# Minibinder contacts on a MoaD/ThiS family protein

A phenylalanine projects from a loop of the target, a MoaD/ThiS family protein, with hydrophobic residues on one side and polar strand residues on the other. A helical minibinder of 63 residues lies across this site. All structures and outcomes here are computed, and none has experimental confirmation.

Target sequence: MPKVNVNYFANLRELMGVREEKYKVKEGTTLADLLLTHIPNKHPKVSERWKIQVFEIEGGEIKYERDGTPSLKYLVLINGISYTSIREGKKRPGLRYKLKDGDDISILPPVGGG

Starting binder: SEMERLMATMPPQSRETFLFLLKNKKEIDAGDPIAIKLLRSFVKTNPEYSEYFYKVFPKVLNQ

Predicted complex (target, then binder):
Amino acid sequence: MPKVNVNYFANLRELMGVREEKYKVKEGTTLADLLLTHIPNKHPKVSERWKIQVFEIEGGEIKYERDGTPSLKYLVLINGISYTSIREGKKRPGLRYKLKDGDDISILPPVGGG
Amino acid sequence: SEMERLMATMPPQSRETFLFLLKNKKEIDAGDPIAIKLLRSFVKTNPEYSEYFYKVFPKVLNQ
């Protein structure tokens, strides 16, 4: 089972009550699964606030992209690299990136400006 | 400026991370180990910007 670390910054530290935490997940678990399911399930008291902060919301619901993955307001880095830049061969999996043992995930608020 | 030139060449998500690290200089200089880990990971994976970060965080990156 992959073991991954999640780092929180700024207002997420107050929301989550911790600066970092570890997750053990099944083989094949994606970054989307971590953000949509594993993190909020571990923190049921703040799960709605987590969703509202991290995801784009439309009509009271998480906004989904055409490819079926959620639209994020926050930045997400995998081992210091934006999830949008990671490649699997010629493909970029985006939020369908499969988590690997030892992955270090950082969730950062957006910094204004362009 | 050197910062503006570097930012002009960065992918958008790298630029956001770059700015986040600069915005959080106080926490990094105060020894926040999680922010320091992020800074070191960013420098390692973005070597074209490392020299600038060594100027901004000399104590943390030269330890």

Each design makes one or more swaps in the baseline, the best binder so far, and is compared with it. Swaps always refer to binder residues.

## The target's Ser82 loop and Phe9 surroundings

Gln13Asp changes a helix 2 glutamine that rests against target Leu75 and Ser82 and hydrogen-bonds to the serine. Checked in silico, it looks like an upgrade and becomes the baseline. The aspartate keeps those contacts and adds a hydrogen bond to target Thr84, although binder Glu16 slips off Leu75. A short carboxylate probably suits the neighbouring hydroxyls of this loop.

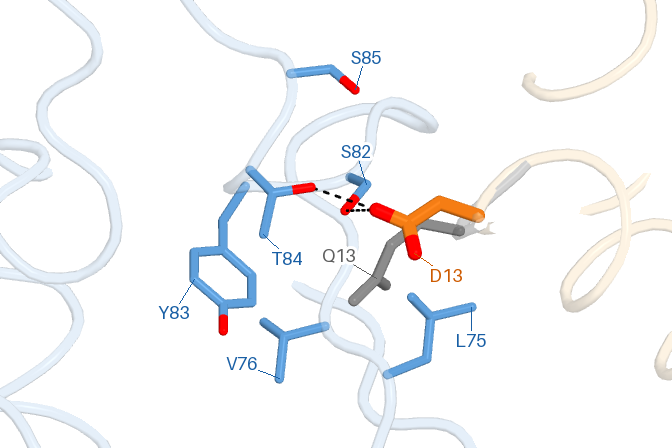
Gln13Asp near target Leu75, Ser82 and Thr84, with the old side chain gray, the new one orange and target residues blue. Dashes in these pictures mark polar contacts in a single prediction; the text goes by what most predictions agree on, which may be fewer bonds.

Glu16Arg+Phe20Gly+Ile34Gln+Leu38Ile spans helices 2 and 3. Glu16 bonds to the backbone of target Val111, while Phe20, Ile34 and Leu38 surround target Phe9. Once these swaps are made, binding is expected to fall far below the baseline. The model finds no reliable placement for the binder. Loss of hydrophobic cover is a plausible cause, but no single swap can be blamed.

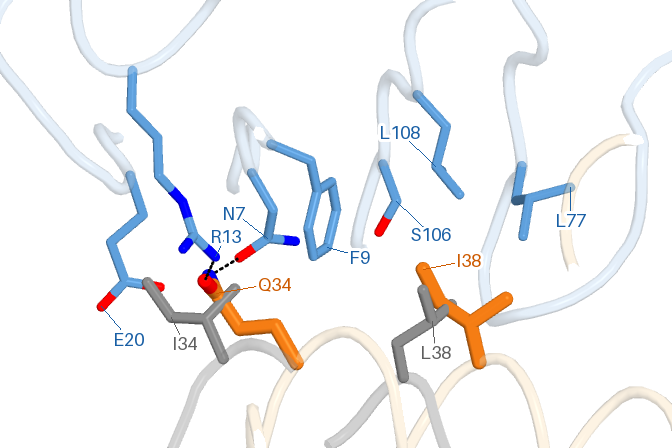
Ile34Gln and Leu38Ile with target Asn7, Phe9, Glu20 and Leu108.

Leu6Val+Lys37Arg pairs a helix 1 position that has no lasting target contact with a helix 3 lysine bonded to target Asn7 and Asp104. This design is predicted to be a far better binder, and both swaps carry forward. Arg37 keeps those partners and adds a salt bridge to target Glu20, while binder Glu16 regains target Leu75. Val6 stays off the interface, so arginine's broad guanidinium group is the likelier contributor, though this design does not isolate it.

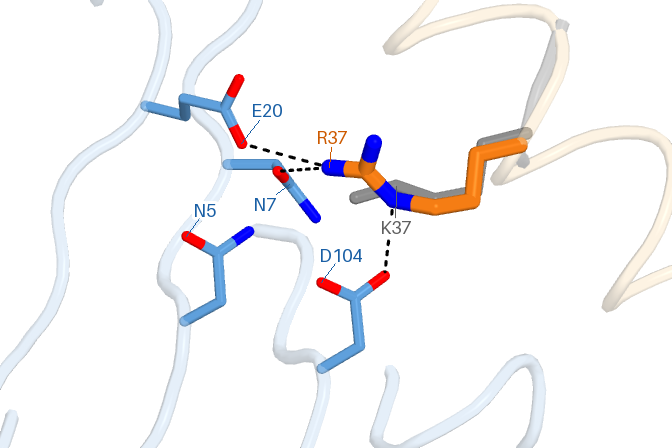
Lys37Arg among target Asn5, Asn7, Glu20 and Asp104.

Asp13Thr+Asp32Ile+Leu38Lys+Phe42Leu alters the aspartate at target Ser82 and Thr84, a loop aspartate paired with target Arg13 and Arg19, a leucine against target Phe9 and Leu108, and a phenylalanine grazing target Gly80. The computed consequence is that binding worsens sharply, so the baseline stays. No dependable complex emerges. Removing acidic partners and putting charge on a hydrophobic patch could both contribute.

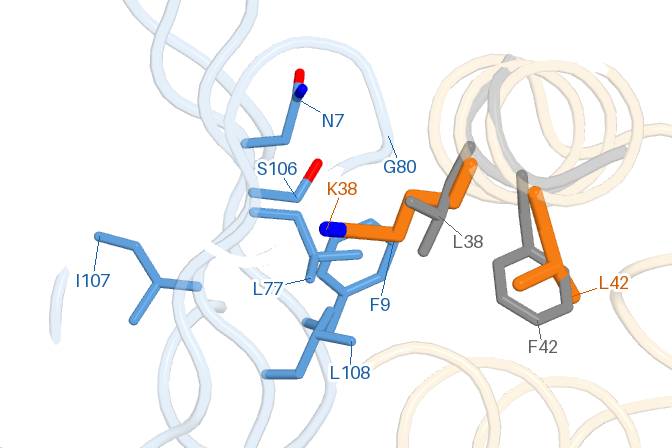
Leu38Lys and Phe42Leu laid onto the earlier design's pose, near target Phe9, Gly80 and Leu108.

Asp13Leu+Ala35Leu replaces the aspartate bonded to target Ser82 and Thr84, along with a helix 3 alanine that just reaches target Phe9. The pair greatly weakens predicted affinity and is dropped. Leu35 settles against Phe9, and Leu13 still touches the serine and threonine but cannot hydrogen-bond to them. Those missing bonds may account for part of the loss.

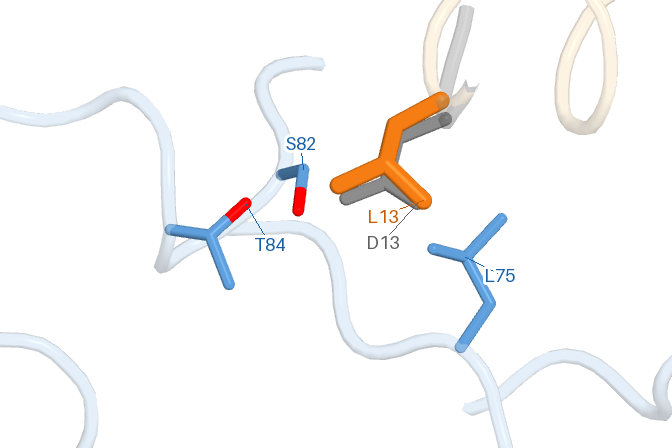
Asp13Leu beside target Leu75, Ser82 and Thr84.

## The target's polar strands: Asn7, Glu20 and Asp104

Ile34Ser shrinks a helix 3 residue lying across target Asn7, Phe9, Arg19 and Glu20. Against the target, it makes for a better binder in the model and joins the baseline. Ser34 still touches Asn7 and Phe9 and now hydrogen-bonds to Asn7 and Glu20. At this partly polar edge, a hydroxyl appears to more than repay the lost bulk.

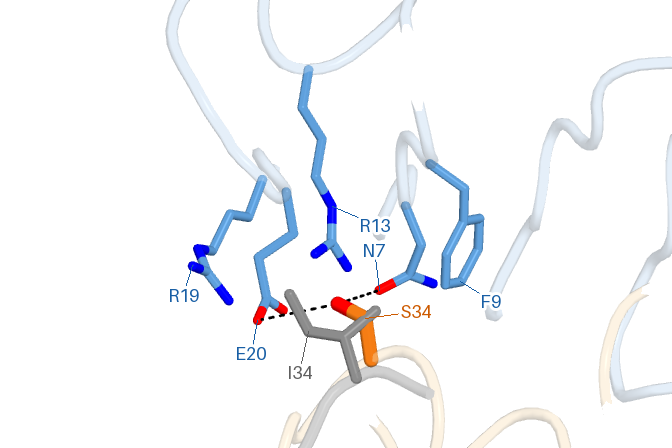
Ile34Ser with target Asn7, Phe9, Arg19 and Glu20.

Asp13Asn+Phe20Tyr+Ala35Leu+Ser41Arg changes the aspartate at the target's Ser82 loop and the ring covering target Phe9, Leu108, Pro109 and Val111. Ala35 only brushes target Phe9, as Ser41 does Asn79 and Gly80. In silico, this looks like a large downgrade and is set aside. The binder's position becomes uncertain, leaving no contacts to explain the result, although crowding by larger side chains is possible.

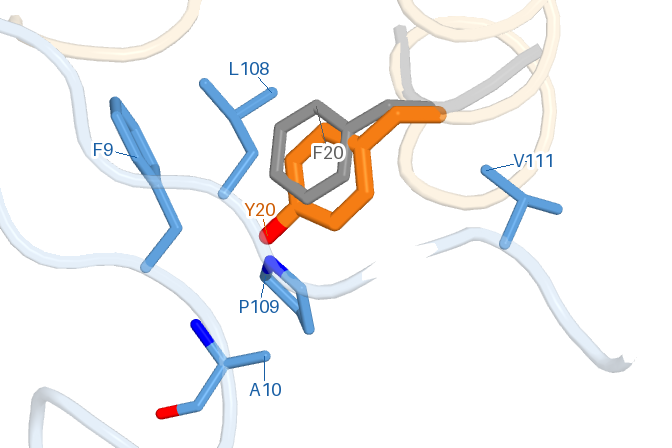
Phe20Tyr near target Phe9, Leu108, Pro109 and Val111.

Asp13Asn+Arg37Lys makes conservative changes to the aspartate at target Ser82 and Thr84 and the arginine at target Asn7, Glu20 and Asp104. With both in place, binding is expected to drop steeply, and neither is kept. Asn13 bonds to Thr84 but not Ser82, Lys37 misses Asn7, and binder Ser34 loses its bond to Glu20. Either thinned network could be responsible.

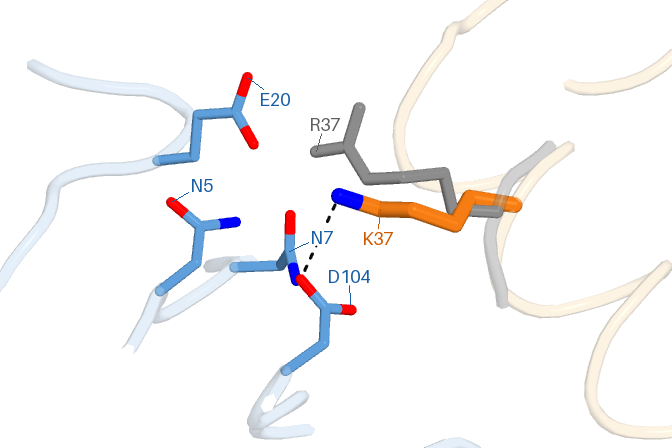
Arg37Lys, from the paired swap, with target Asn7, Glu20 and Asp104.

Arg37Lys alone isolates the residue that links target Asn7, Glu20 and Asp104. The variant is modelled as a far worse binder than the baseline, so arginine stays. Lysine still pairs with the acids but lacks the hydrogen bond to Asn7. Positive charge alone seems insufficient, and arginine's spread of donors probably serves these partners together more readily.

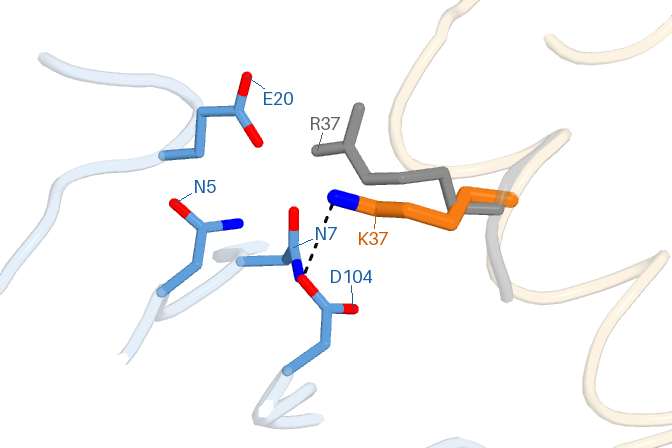
Arg37Lys with target Asn5, Asn7, Glu20 and Asp104.

Arg37Gly removes the same side chain from between target Asn7, Glu20 and Asp104. Here predicted binding worsens greatly, and the baseline stands. Glycine makes no persistent contact, and binder Ser34 again loses its bond to Glu20. The arginine may therefore help organise its neighbours as well as supply its own bonds.

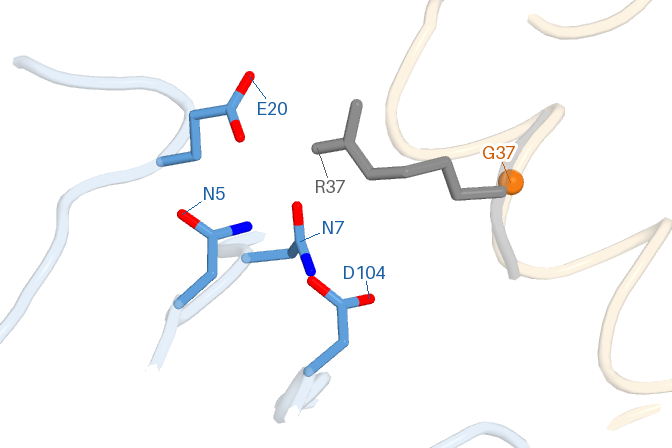
Arg37Gly facing target Asn7, Glu20 and Asp104.

## Binder helix 2 and the target's Leu75 surface

Asp13Leu, now by itself, replaces the carboxylate bonded to target Ser82 and Thr84. It weakens computed affinity and is not retained. The leucine only skims target Leu75, Ser82 and Thr84. The two side chains are similar in shape, which suggests that polarity is what matters here.

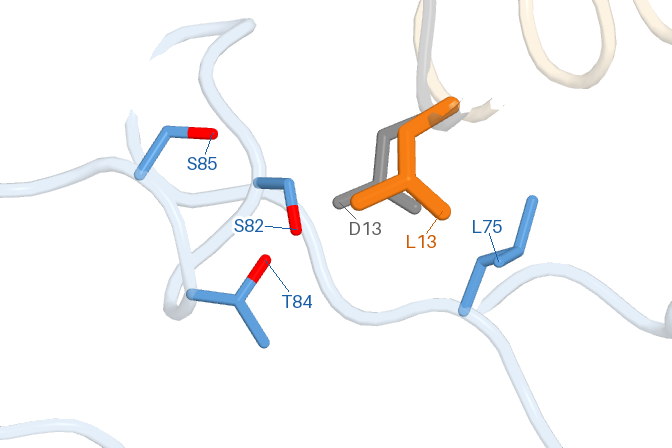
Asp13Leu near target Leu75, Ser82, Thr84 and Ser85.

Ser14Val+Glu16Gln+Ser34Ile+Ala35Leu involves both contact helices. Ser14 has no regular partner, Glu16 meets target Leu75 and the Val111 backbone, Ser34 bonds to target Asn7 and Glu20, and Ala35 grazes target Phe9. Together the swaps make for a better predicted binder, and all enter the baseline.

Val14 stays clear of the target, Gln16 touches it only lightly, Ile34 resumes its earlier contacts and Leu35 leans on Phe9. Binder Thr17 takes over from Leu38 at target Leu108. Fuller cover of Phe9 may help, but the credit cannot be divided, especially as serine outranks isoleucine at 34 when swapped alone.

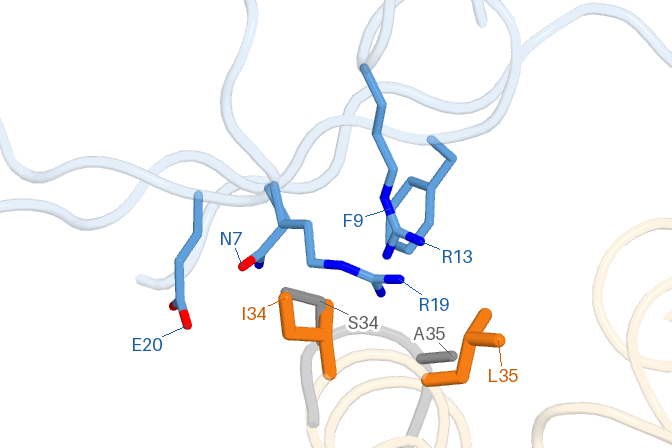
Ser34Ile and Ala35Leu around target Asn7, Phe9, Arg19 and Glu20.

Gln16Phe+Tyr52Leu changes a glutamine in loose contact with target Leu75, Val111 and Gly114, plus a helix 4 tyrosine outside the interface. Checked computationally, the pair looks like an upgrade and is carried forward. Phe16 nestles against target Leu75, Leu108, Pro110 and Val111, while binder Leu19 leaves Val111. Leu52 has no steady partner, so the ring's fit to this hydrophobic surface is the likelier explanation, though it is not tested alone.

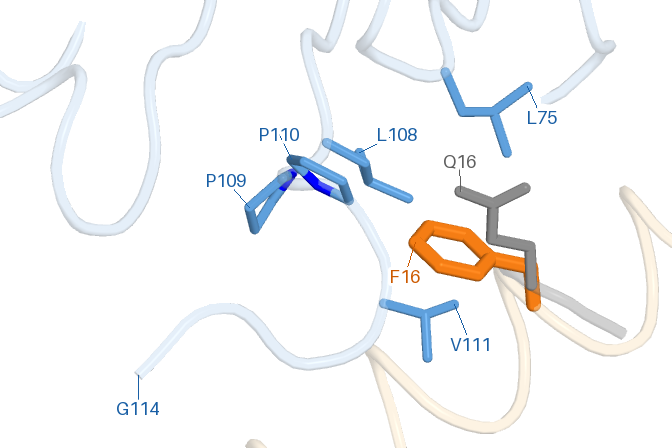
Gln16Phe among target Leu75, Leu108, Pro110 and Val111.

## Binder helix 3 and its neighbours

Ile34Val+Arg37Glu trims the isoleucine beside target Phe9 and reverses the charge facing target Glu20 and Asp104. Binding is expected to decrease markedly relative to the baseline, which is kept. The model cannot settle on a bound arrangement. Repulsion between Glu37 and the target's acids is a reasonable inference, with the valine's share unknown.

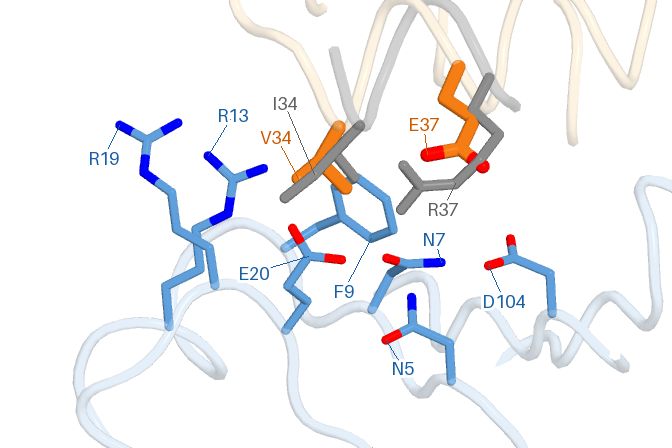
Ile34Val and Arg37Glu with target Asn7, Phe9, Glu20 and Asp104.

Leu35His puts an imidazole in place of the leucine resting on target Phe9. This variant is predicted to be a worse binder than the baseline, so leucine remains. His35 still meets Phe9, binder Leu38 joins it there, and binder Asp32 gains a salt bridge to target Arg13. These contacts do not explain the decline.

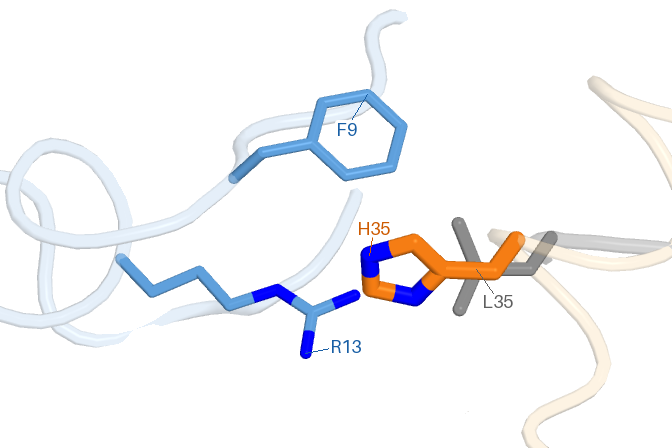
Leu35His beside target Phe9 and Arg13.

Leu38Gln+Thr45Met changes helix 3 residues that sit against target Ser106 and Ile81, respectively. The modelled result is much poorer binding, and both swaps are discarded. No trustworthy pose is available. Glutamine may be too polar for its surroundings, or methionine too long for the space by Ile81.

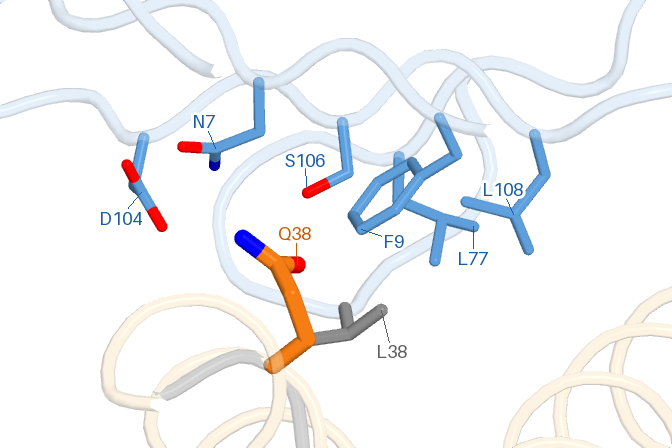
Leu38Gln laid onto the earlier design's pose, near target Phe9, Leu77, Ser106 and Leu108.

Phe16Asp+Phe20Trp+Arg37Lys+Thr45Ile replaces both rings flanking target Leu108, the arginine at the polar strands and the threonine on target Ile81. The set severely weakens predicted affinity and is not adopted. Trp20 adds a bond to the backbone of target Pro109, and Ile45 reaches target Gly80. However, Asp16 retains only target Leu75, Lys37 retains only target Asp104, and binder Asp13 trades its bonds to target Ser82 and Thr84 for Ser85. The losses presumably outweigh the gains.

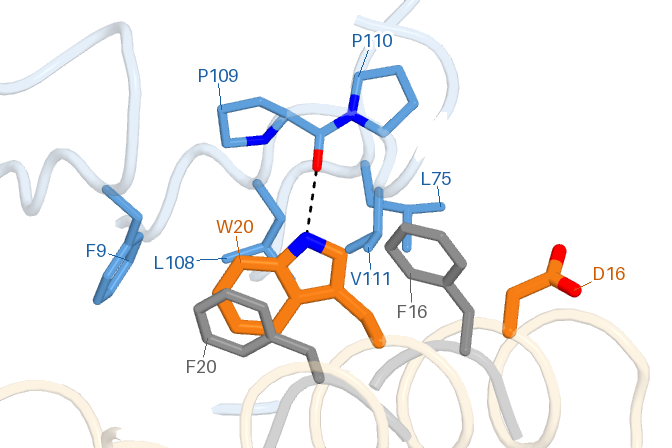
Phe20Trp and Phe16Asp with target Phe9, Leu75, Leu108 and Pro109.

Ser41Ala+Phe42Ile alters two helix 3 residues at the rim, where both skim target Gly80 and the serine also skims Asn79. Against the target, the pair makes for an essentially unchanged binder in the prediction, and the baseline stays. Ala41 remains in light contact, while Ile42 sits more firmly on Gly80. This edge appears to tolerate modest changes without rewarding them.

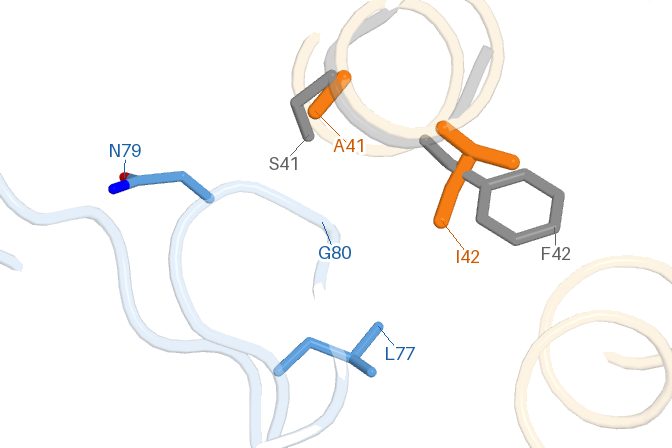
Ser41Ala and Phe42Ile near target Leu77, Asn79 and Gly80.

## The whole interface

The best design overall is the baseline reached with Gln16Phe+Tyr52Leu. Relative to the start it carries Leu6Val+Gln13Asp+Ser14Val+Glu16Phe+Ala35Leu+Lys37Arg+Tyr52Leu. It is predicted to bind far better, with a confidently modelled interface.

Final binder: SEMERVMATMPPDVRFTFLFLLKNKKEIDAGDPILIRLLRSFVKTNPEYSELFYKVFPKVLNQ

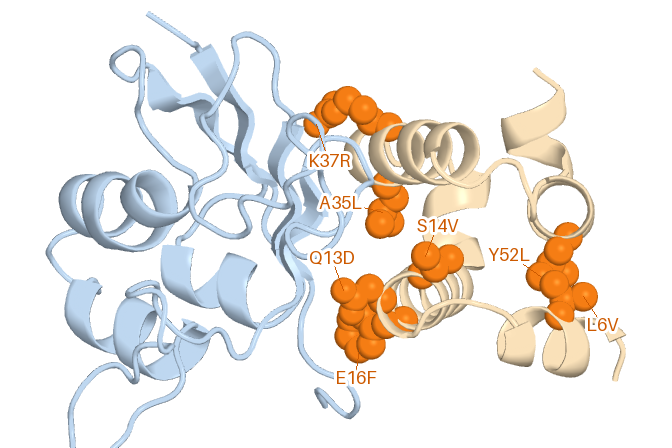
The final complex, with the target pale blue, the binder pale orange and side chains that differ from the start as orange spheres.

The predictions favour a hydrophobic centre held between polar anchors. The anchors have the clearest support from single swaps: binder Asp13 for target Ser82 and Thr84, and binder Arg37 for target Asn7, Glu20 and Asp104. Between them, the favoured binder places Phe16 and Phe20 over the target's Leu75, Phe9 and Leu108 to Val111 stretch, although that evidence comes from combined swaps.

Beside target Phe9, binder position 35 prefers leucine to histidine, and position 34 accepts serine or isoleucine. Binder Asp32, Leu38 and Thr45 supply flanking contacts but are never varied alone, while positions 41 and 42 allow some freedom. The predictions argue against leucine at 13 and against replacing Arg37, even with lysine. More tentatively, they discourage an acid at 16, removal of the ring at 20, and polar or charged side chains at 38.